# Nanobody design against an amphi-Trp domain-containing protein

The target is an amphi-Trp domain-containing protein from Rhodobacterales.

Target sequence: MDHPDGKFLHESLQDRKSVKALLEALTKAIGKGELTLNDDDNALTLPLDKLLSLMIKADRTDGRCSVDIRLTWTEQASAAAKKTNPSVS

Starting nanobody, numbered sequentially along the chain: QVQLVESGGGLVQAGDSLRLSCAASGRTSSRIPMGWFRQALGKEREFVAVIRGSEGKTYYTDSVKGRFTISRDNAKNTVYLQMNSLKPEDTAVYYCARMFFDISFDYPNEDLFRYWGQGTQVTVSS

Structure prediction before any mutation:
């Protein structure tokens, strides 16, 4: 059973303790195989596949630092749906 | 942008009951966990109880299980802590707290709570 399509965007300023706590919660969600994201405006549920594509990018330029982490996967239920909609991909 | 106001604290005798209320103002969603923490004089603030989601899942610290009940009235944007069989060791300032962002919450981590009330004193005399 597919979850509805949707988008979730959250941006906030957090201290290191808060970021650590959020990433620990994310780690546990990945281990369970389902990620549920909520804030006051938005909600999104993402069932994870057993295999995830992981990309990590980092930059340090003129004292500005960033780390981007991207996880990508296709839902197993979506594989069944793709057989019924061959034009999708 | 969320403000929390606690009420219902006071001085009671051991064995008594007391109900705390926490009214939330501003934008609120029942999906976002709200809970109670407490801090006794000279001690670190500690987790007491949390209610999560519109389904009302609850979690409690071991020392209050069976005696305290957290509940939520979504129509009033209010969370309650019913405290029964109070003991002198329950004496503390009780803080209402709310998360800002929730990732599959299974874990009452204080660092996930962004909004805090100013606290209400509960004193339990022996």
């Amino acid at each position: 059973m597919d979850h509805p399509d949707g988008k979730f965007l959250h941006e906030s300023l957090q201290d290191r303790k808060s970021v650590k706590a959020l990433l620990e919660a994310l780690t546990k969600a990945i281990g369970k195989g389902e990620l549920t994201l909520n804030d006051d405006d938005n909600a999104l549920t993402l069932p994870l596949d057993k295999l995830l594509s992981l990309m990590i990018k980092a930059d340090r330029t003129d004292g500005r630092c960033s780390v981007d982490i991207r996880l990508t996967w296709t839902e197993q239920a979506s594989a069944a749906a793709k057989k019924t909609n061959p034009s999708v991909s | 942008q969320v403000q929390l106001v606690e009420s219902g604290g006071g001085l009671v005798q051991a064995g008594d009951s007391l109900r705390l209320s926490c009214a939330a103002s501003g934008r609120t969603s029942s999906r976002i966990p709200m809970g109670w923490f407490r801090q006794a004089l000279g001690k670190e603030r500690e987790f007491v109880a949390v209610i999560r989601g519109s389904e009302g899942k609850t979690y409690y610290t071991d020392s209050v299980k069976g005696r305290f009940t957290i509940s939520r009235d979504n129509a009033k944007n209010t969370v309650y802590l019913q405290m029964n069989s109070l003991k002198p060791e329950d004496t503390a300032v009780y803080y209402c707290a709310r998360m800002f962002f929730d990732i599959s919450f299974d874990y009452p981590n204080e660092d996930l709570f962004r909004y805090w009330g100013q606290g209400t004193q509960v004193t339990v005399s022996s």

All structures here are computed, and every binding outcome is a prediction drawn from them rather than a measurement.

## 1. Arg31His and Ser104Asn

What Arg31His with Ser104Asn produces is weaker predicted binding. In the starting design, CDR1's Arg31 hydrogen-bonds to the target's Asn38 and Asp39 backbone, while CDR3's Ser104 pairs with the target strand at Thr36. Histidine is shorter than arginine and mostly uncharged, which may suit this acidic region less well. The candidate cannot be placed reliably, so the cause stays open and the start remains the incumbent.

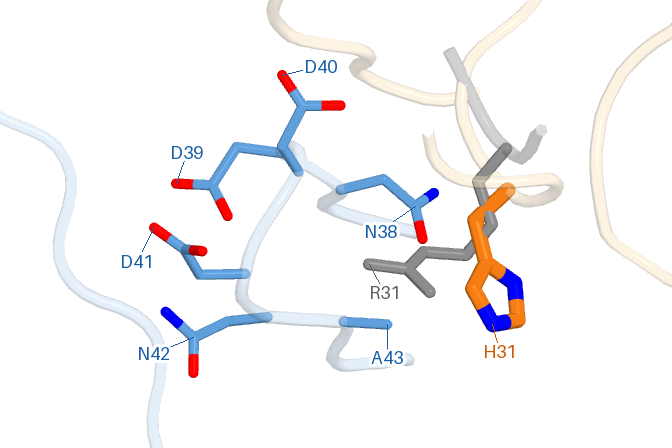
Arg31His near target Asn38 and Asp39, with the old side chain gray, the new one orange and target residues blue. Here and below, any dashes link polar atoms that lie close in one sampled model; only those that persist from model to model count as bonds in the text.

## 2. Arg31Thr and Arg114Ile

With Arg31Thr and Arg114Ile on the binder, predicted affinity falls sharply relative to the incumbent. Besides Arg31, this removes a CDR3 arginine that hydrogen-bonds to the target's Gln14 and Leu13 backbone. Isoleucine's side chain cannot make such bonds, and threonine has little reach. No dependable complex emerges to show which loss matters, and both substitutions are dropped.

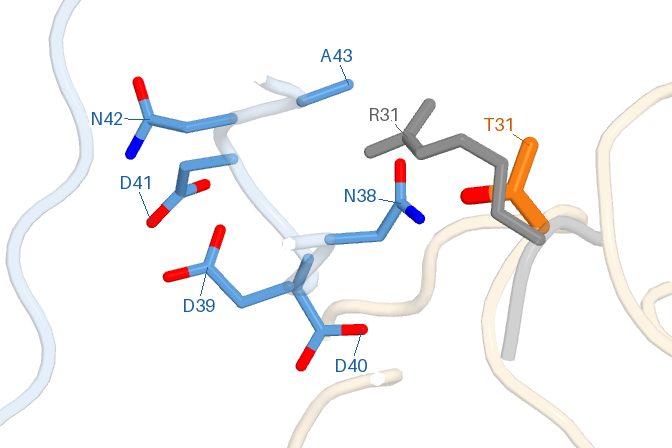
Arg31Thr beside the target stretch from Asn38 to Ala43.

## 3. Arg98Pro and Phe100Trp

Here Arg98Pro and Phe100Trp, both in CDR3, are examined. Modelled binding is diminished. Arg98 forms a salt bridge with target Asp40, and Phe100 rests against target His10 and Ser12. Proline removes the charge and constrains the backbone, while tryptophan needs more room. Either could hurt, but the new arrangement is too uncertain to tell. The incumbent stands.

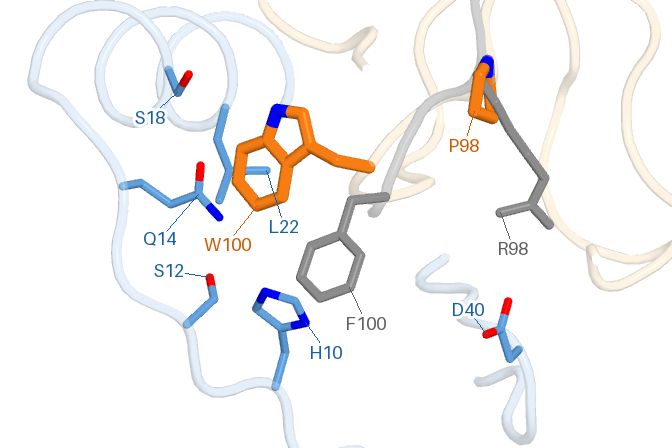
Arg98Pro and Phe100Trp, with target His10, Ser12 and Asp40.

## 4. Phe100Asp and Asp111Tyr

For the Phe100Asp, Asp111Tyr variant, the interface is predicted to bind better, making it the new incumbent. Asp100 keeps the contact with target His10 but gives up Ser12. Tyr111, also in CDR3, lies against Lys17 on the target helix and keeps the backbone hydrogen bond to Ser18.

Elsewhere, binder Asp102 and Ile103 gain contact with target Asn38 and Leu35, while Ser29 and Arg31 each give up hydrogen bonding. Tyrosine's ring may cover the lysine's hydrocarbon stem well, but neither substitution is isolated.

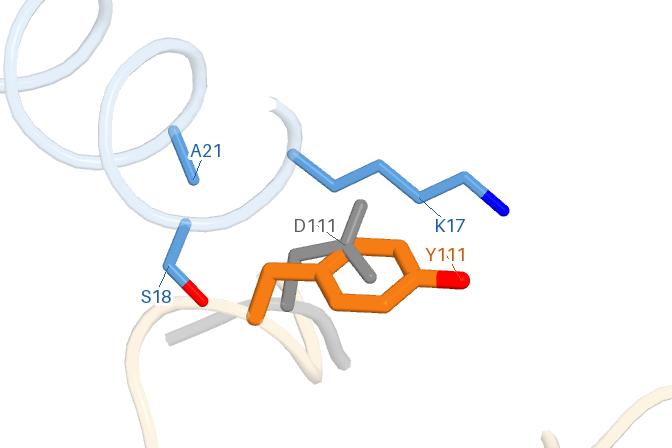
Asp111Tyr beside target Lys17, Ser18 and Ala21.

## 5. Arg98Asn and Leu112Phe

Arg98Asn with Leu112Phe produces much weaker predicted binding and is discarded. Neutral asparagine cannot reproduce Arg98's salt bridge to target Asp40. In CDR3, Leu112 sits against the target helix at Ala21 and Leu22, where a rigid ring may fit poorly. Both explanations are inferences, since the candidate has no trustworthy binding geometry.

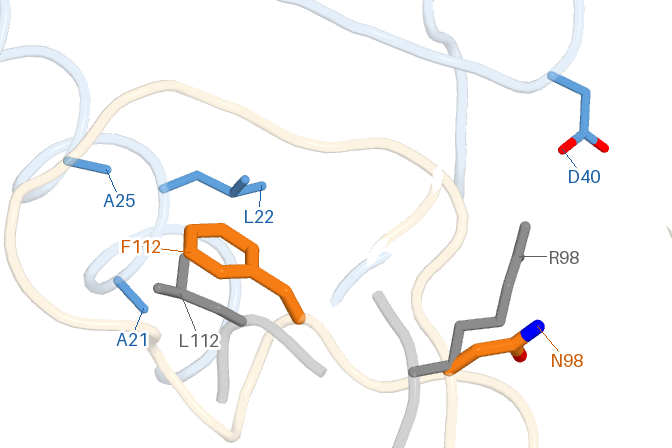
Leu112Phe and Arg98Asn, with target Ala21, Leu22 and Asp40.

## 6. Leu112Thr and Arg114Asn

With Leu112Thr and Arg114Asn, computed affinity roughly matches that of the incumbent, which stays. Threonine still reaches target Ala21 and Leu22, so a smaller side chain seems tolerable. Arg114 only grazes the target in this incumbent, and asparagine likewise just brushes Gln14. New CDR1 hydrogen bonds may offset the packing lost at binder positions 100 to 102 and Asp100's approach to the similarly charged target Asp40.

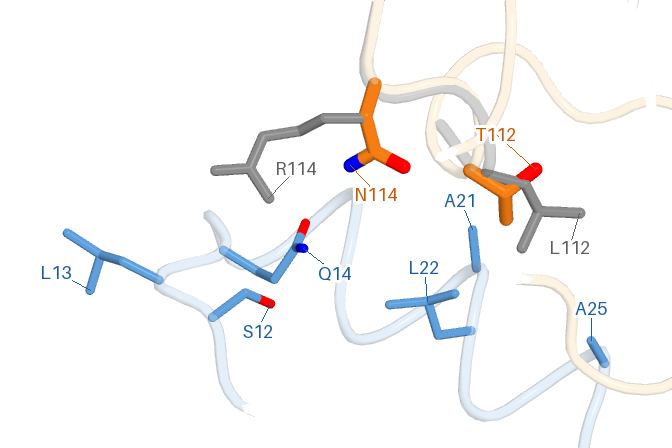
Leu112Thr and Arg114Asn, with target Gln14, Ala21 and Leu22.

## 7. Asp102Ala and Arg114Tyr

Next come Asp102Ala and Arg114Tyr. Predicted binding is enhanced, and both are carried forward. Ala102 loses some packing against target Asn38 but keeps the backbone-to-backbone hydrogen bond, which needs no particular side chain. Tyr114 makes only glancing contact with Gln14.

Binder Ser29 and Arg31 regain hydrogen bonds to target Asp40 and Asn38, although Asp100, Phe101 and Ile103 shed some packing. Removing a negative charge near the target's acidic loop could help, but the pair cannot be separated.

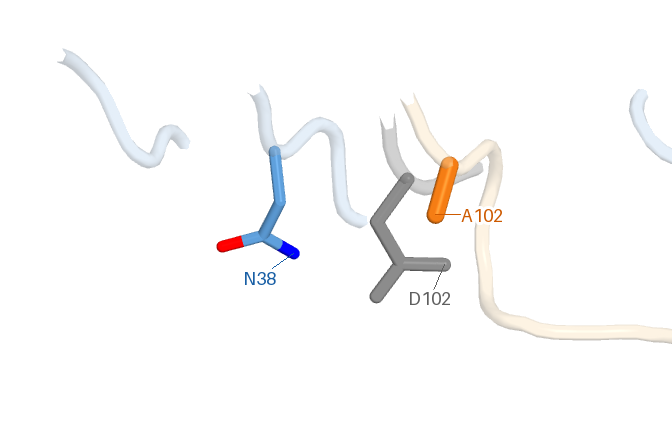
Asp102Ala next to target Asn38.

## 8. Asp100Glu and Tyr111Asp

The Asp100Glu, Tyr111Asp variant is predicted to bind worse, so the incumbent is kept. Asp100 sits close to the like charge of target Asp40, whereas the longer glutamate contacts His10, which looks harmless. Asp111 retains tyrosine's contacts with target Lys17 and Ser18. The contacts therefore do not explain the decline, though it is consistent with the larger ring being useful at 111.

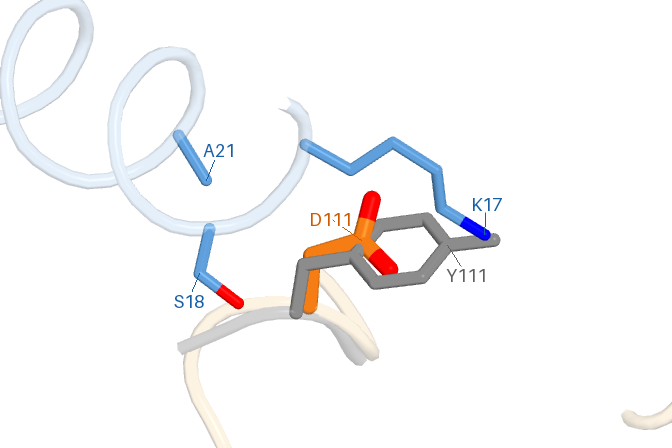
Tyr111Asp with target Lys17, Ser18 and Ala21.

## 9. Arg27Lys and Arg31Asn

What Arg27Lys with Arg31Asn produces is essentially unaltered predicted binding. Lys27 in CDR1 preserves arginine's salt bridge to target Asp41. Asn31 merely skims target Asn38, giving up Arg31's hydrogen bonds to that residue and to the backbone of Asp39 and Asn42. Those bonds are apparently dispensable in this combination. With no gain, the incumbent keeps both arginines.

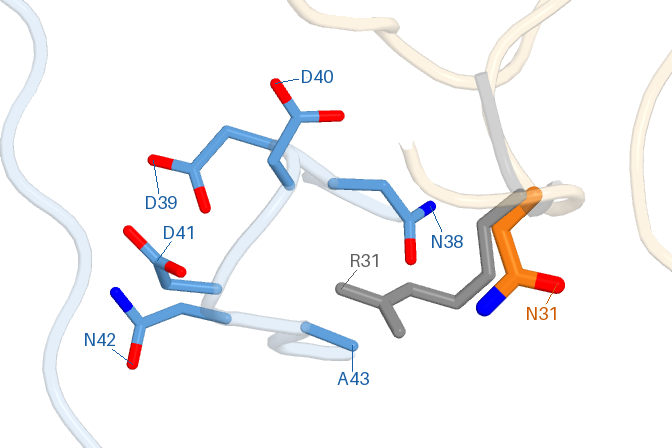
Arg31Asn near target Asn38, Asp39 and Asn42.

## 10. Ser30Asn and Phe113Tyr

With Ser30Asn in CDR1 and Phe113Tyr in CDR3, predicted affinity increases, and this candidate becomes the incumbent. Neither position touches the target consistently, before or after. The new contact is elsewhere, between binder Asp106 and target Ala25. An indirect effect on loop shape is possible, but the contacts offer little explanation.

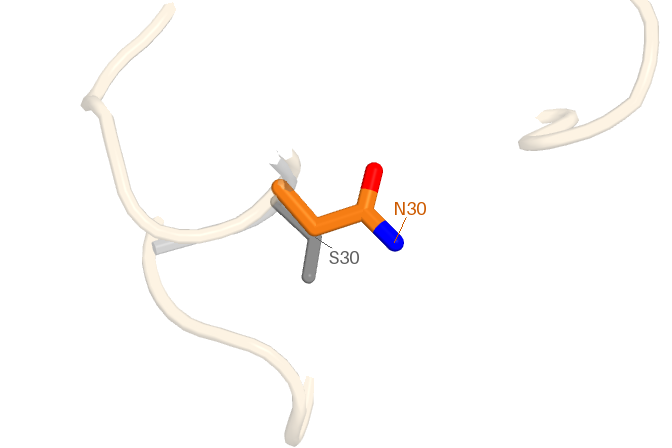
Ser30Asn, with no target residue close enough to draw.

## 11. Arg31Lys and Arg52Lys

Here Arg31Lys and Arg52Lys are examined. Modelled binding is diminished, and neither is kept. Arg31 now hydrogen-bonds to the backbone of target Asp39 and Asp40, whereas lysine only brushes Asn38. Position 52, in CDR2, has no lasting target contact with either residue. Charge alone may not replace arginine's broad hydrogen-bonding group, although the asparagine result warns against calling those bonds essential.

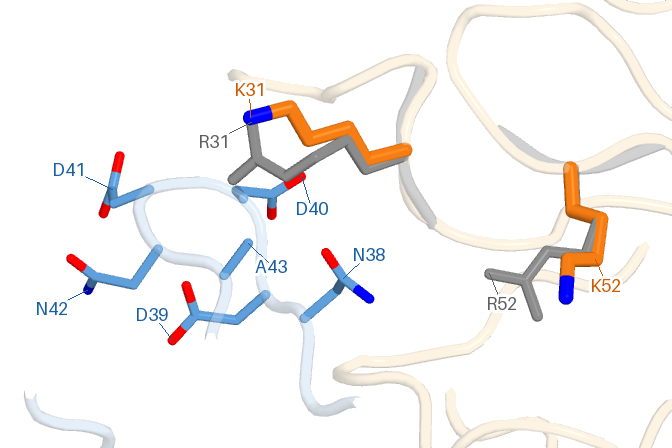
Arg31Lys and Arg52Lys, with target Asn38 through Ala43.

## 12. Arg27Ala and Ile32Pro

For the Arg27Ala, Ile32Pro variant, the interface is expected to bind far worse. Alanine cannot form Arg27's salt bridge with target Asp41. Ile32 lies against target Asn38 and Asp39, and proline could both shrink that contact and distort CDR1. The modelling settles on no convincing complex, so the blame cannot be divided. The incumbent holds.

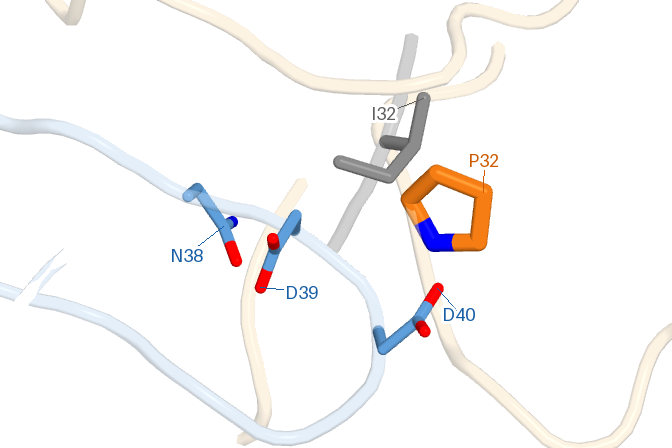
Ile32Pro beside target Asn38, Asp39 and Asp40.

## 13. Arg27Lys and Arg31Tyr

Arg27Lys with Arg31Tyr produces much weaker predicted binding and is set aside. Tyr31 loses Arg31's hydrogen bonds to the target backbone and finds no stable replacement. The salt bridge from position 27 also shifts from target Asp41 to Asp40. Since Lys27 was tolerated alongside Asn31, the bulky tyrosine is the likelier culprit, though that comparison involves an earlier incumbent.

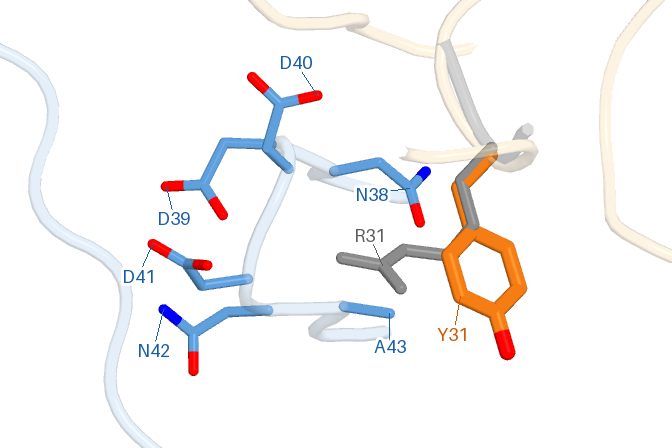
Arg31Tyr beside target Asp39, Asp40 and Asp41.

## 14. Phe101Ile and Tyr111Asp

With Phe101Ile and Tyr111Asp, computed affinity decreases, leaving the incumbent in place. In CDR3, Ile101 still contacts target Phe8, His10 and Leu22, but loses Asp39. Asp111 stays against target Lys17. Binder Arg31 gains contacts with target Asn42 and Ala43, while Asp100 comes near Asp40's like charge.

Both substitutions remove an aromatic ring, so reduced surface coverage is a plausible cause. Tyr111Asp again accompanies a decline, but again with a partner.

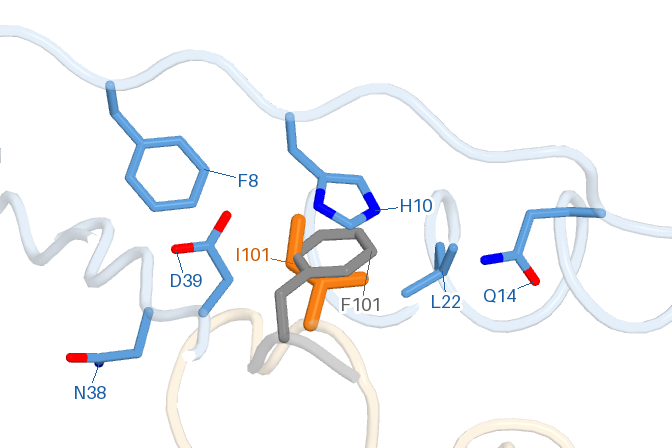
Phe101Ile among target Phe8, His10, Leu22 and Asp39.

## 15. Ile32Leu and Phe105Asp

Here the substitutions are Ile32Leu and Phe105Asp. Predicted binding is enhanced, and both enter the incumbent. Leu32 keeps the contacts with target Asn38 and Asp39 and extends to Asp40. In CDR3, Phe105 had no persistent contact, whereas Asp105 forms a salt bridge with Lys32 on the target helix.

Binder Ser29 also gains a hydrogen bond to Asp40, and Phe101 trades Asp39 for Leu37. Closer fit and complementary charge are both plausible contributors.

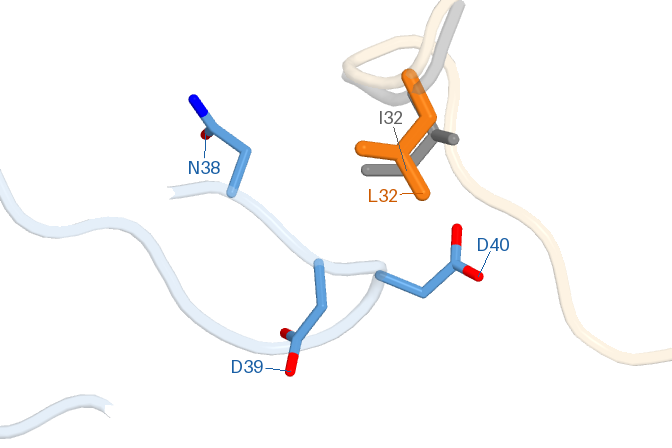
Ile32Leu against target Asn38, Asp39 and Asp40.

## 16. Leu32Phe and Leu112Ile

The Leu32Phe, Leu112Ile variant is predicted to bind far worse and is not kept. Binder Leu32 fits against target Asn38 through Asp40, where phenylalanine may be too bulky. Isoleucine branches closer to the backbone than Leu112 and could sit differently on target Ala21 and Leu22, although similarly branched threonine was tolerated. Without a reliable model of this complex, the cause is unresolved.

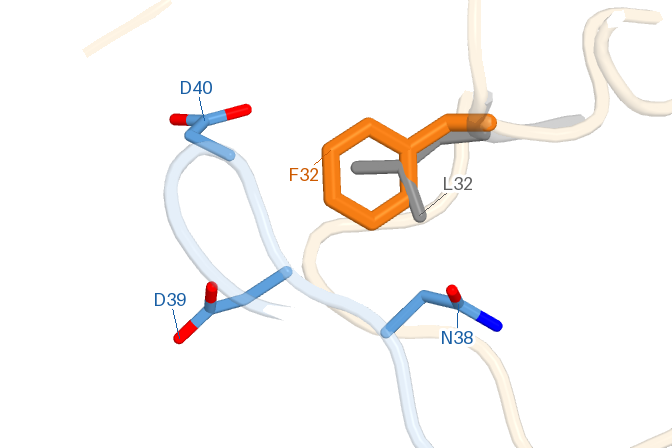
Leu32Phe with target Asn38, Asp39 and Asp40.

## What this target wants from a binder

The best design is candidate 15, which has a confidently modelled interface and is predicted to bind far better than the start. It carries Ser30Asn, Ile32Leu, Phe100Asp, Asp102Ala, Phe105Asp, Asp111Tyr, Phe113Tyr and Arg114Tyr.

Final sequence: QVQLVESGGGLVQAGDSLRLSCAASGRTSNRLPMGWFRQALGKEREFVAVIRGSEGKTYYTDSVKGRFTISRDNAKNTVYLQMNSLKPEDTAVYYCARMDFAISDDYPNEYLYYYWGQGTQVTVSS

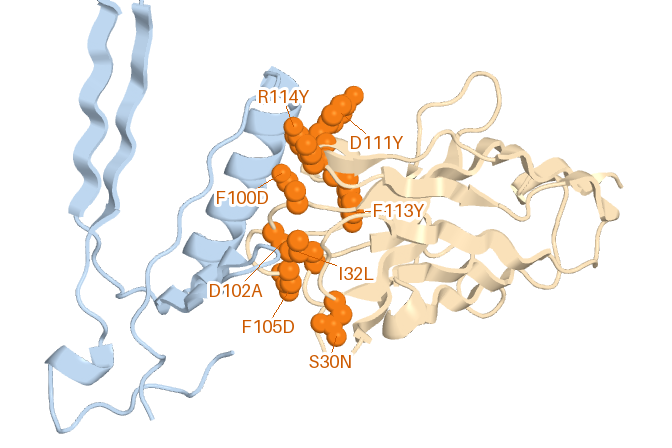
The final complex, with the target pale blue, the binder pale orange and side chains that differ from the start as orange spheres.

The predictions favor positive charges and hydrogen-bond donors facing the target's acidic loop. Binder Arg27 pairs with Asp41, Arg98 pairs with Asp40, and Ser29 and Arg31 add hydrogen bonds. A medium-sized aliphatic residue, Leu32, fits alongside.

In CDR3, they favor hydrophobic side chains in the middle of the site: Phe101 against target Phe8, His10, Leu22 and Leu37, and Ile103 against Leu22, Ala25, Leu26 and Leu37. Small residues, Ala102 and Ser104, pair through their backbones with target Asn38 and Thr36. Along the target helix, Tyr111 covers Lys17, Leu112 meets Ala21 and Leu22, and the acidic Asp105 and Asp106 pair with Lys32 and Lys28, respectively.

The predictions argue against removing the positive charge at binder position 27 or 98, placing proline at 32 or 98, adding a bulky ring at 31, 32 or 112, or losing the ring at 101 or 111. Because every candidate changes two residues, these preferences are inferred from pairs and remain tentative for any single position.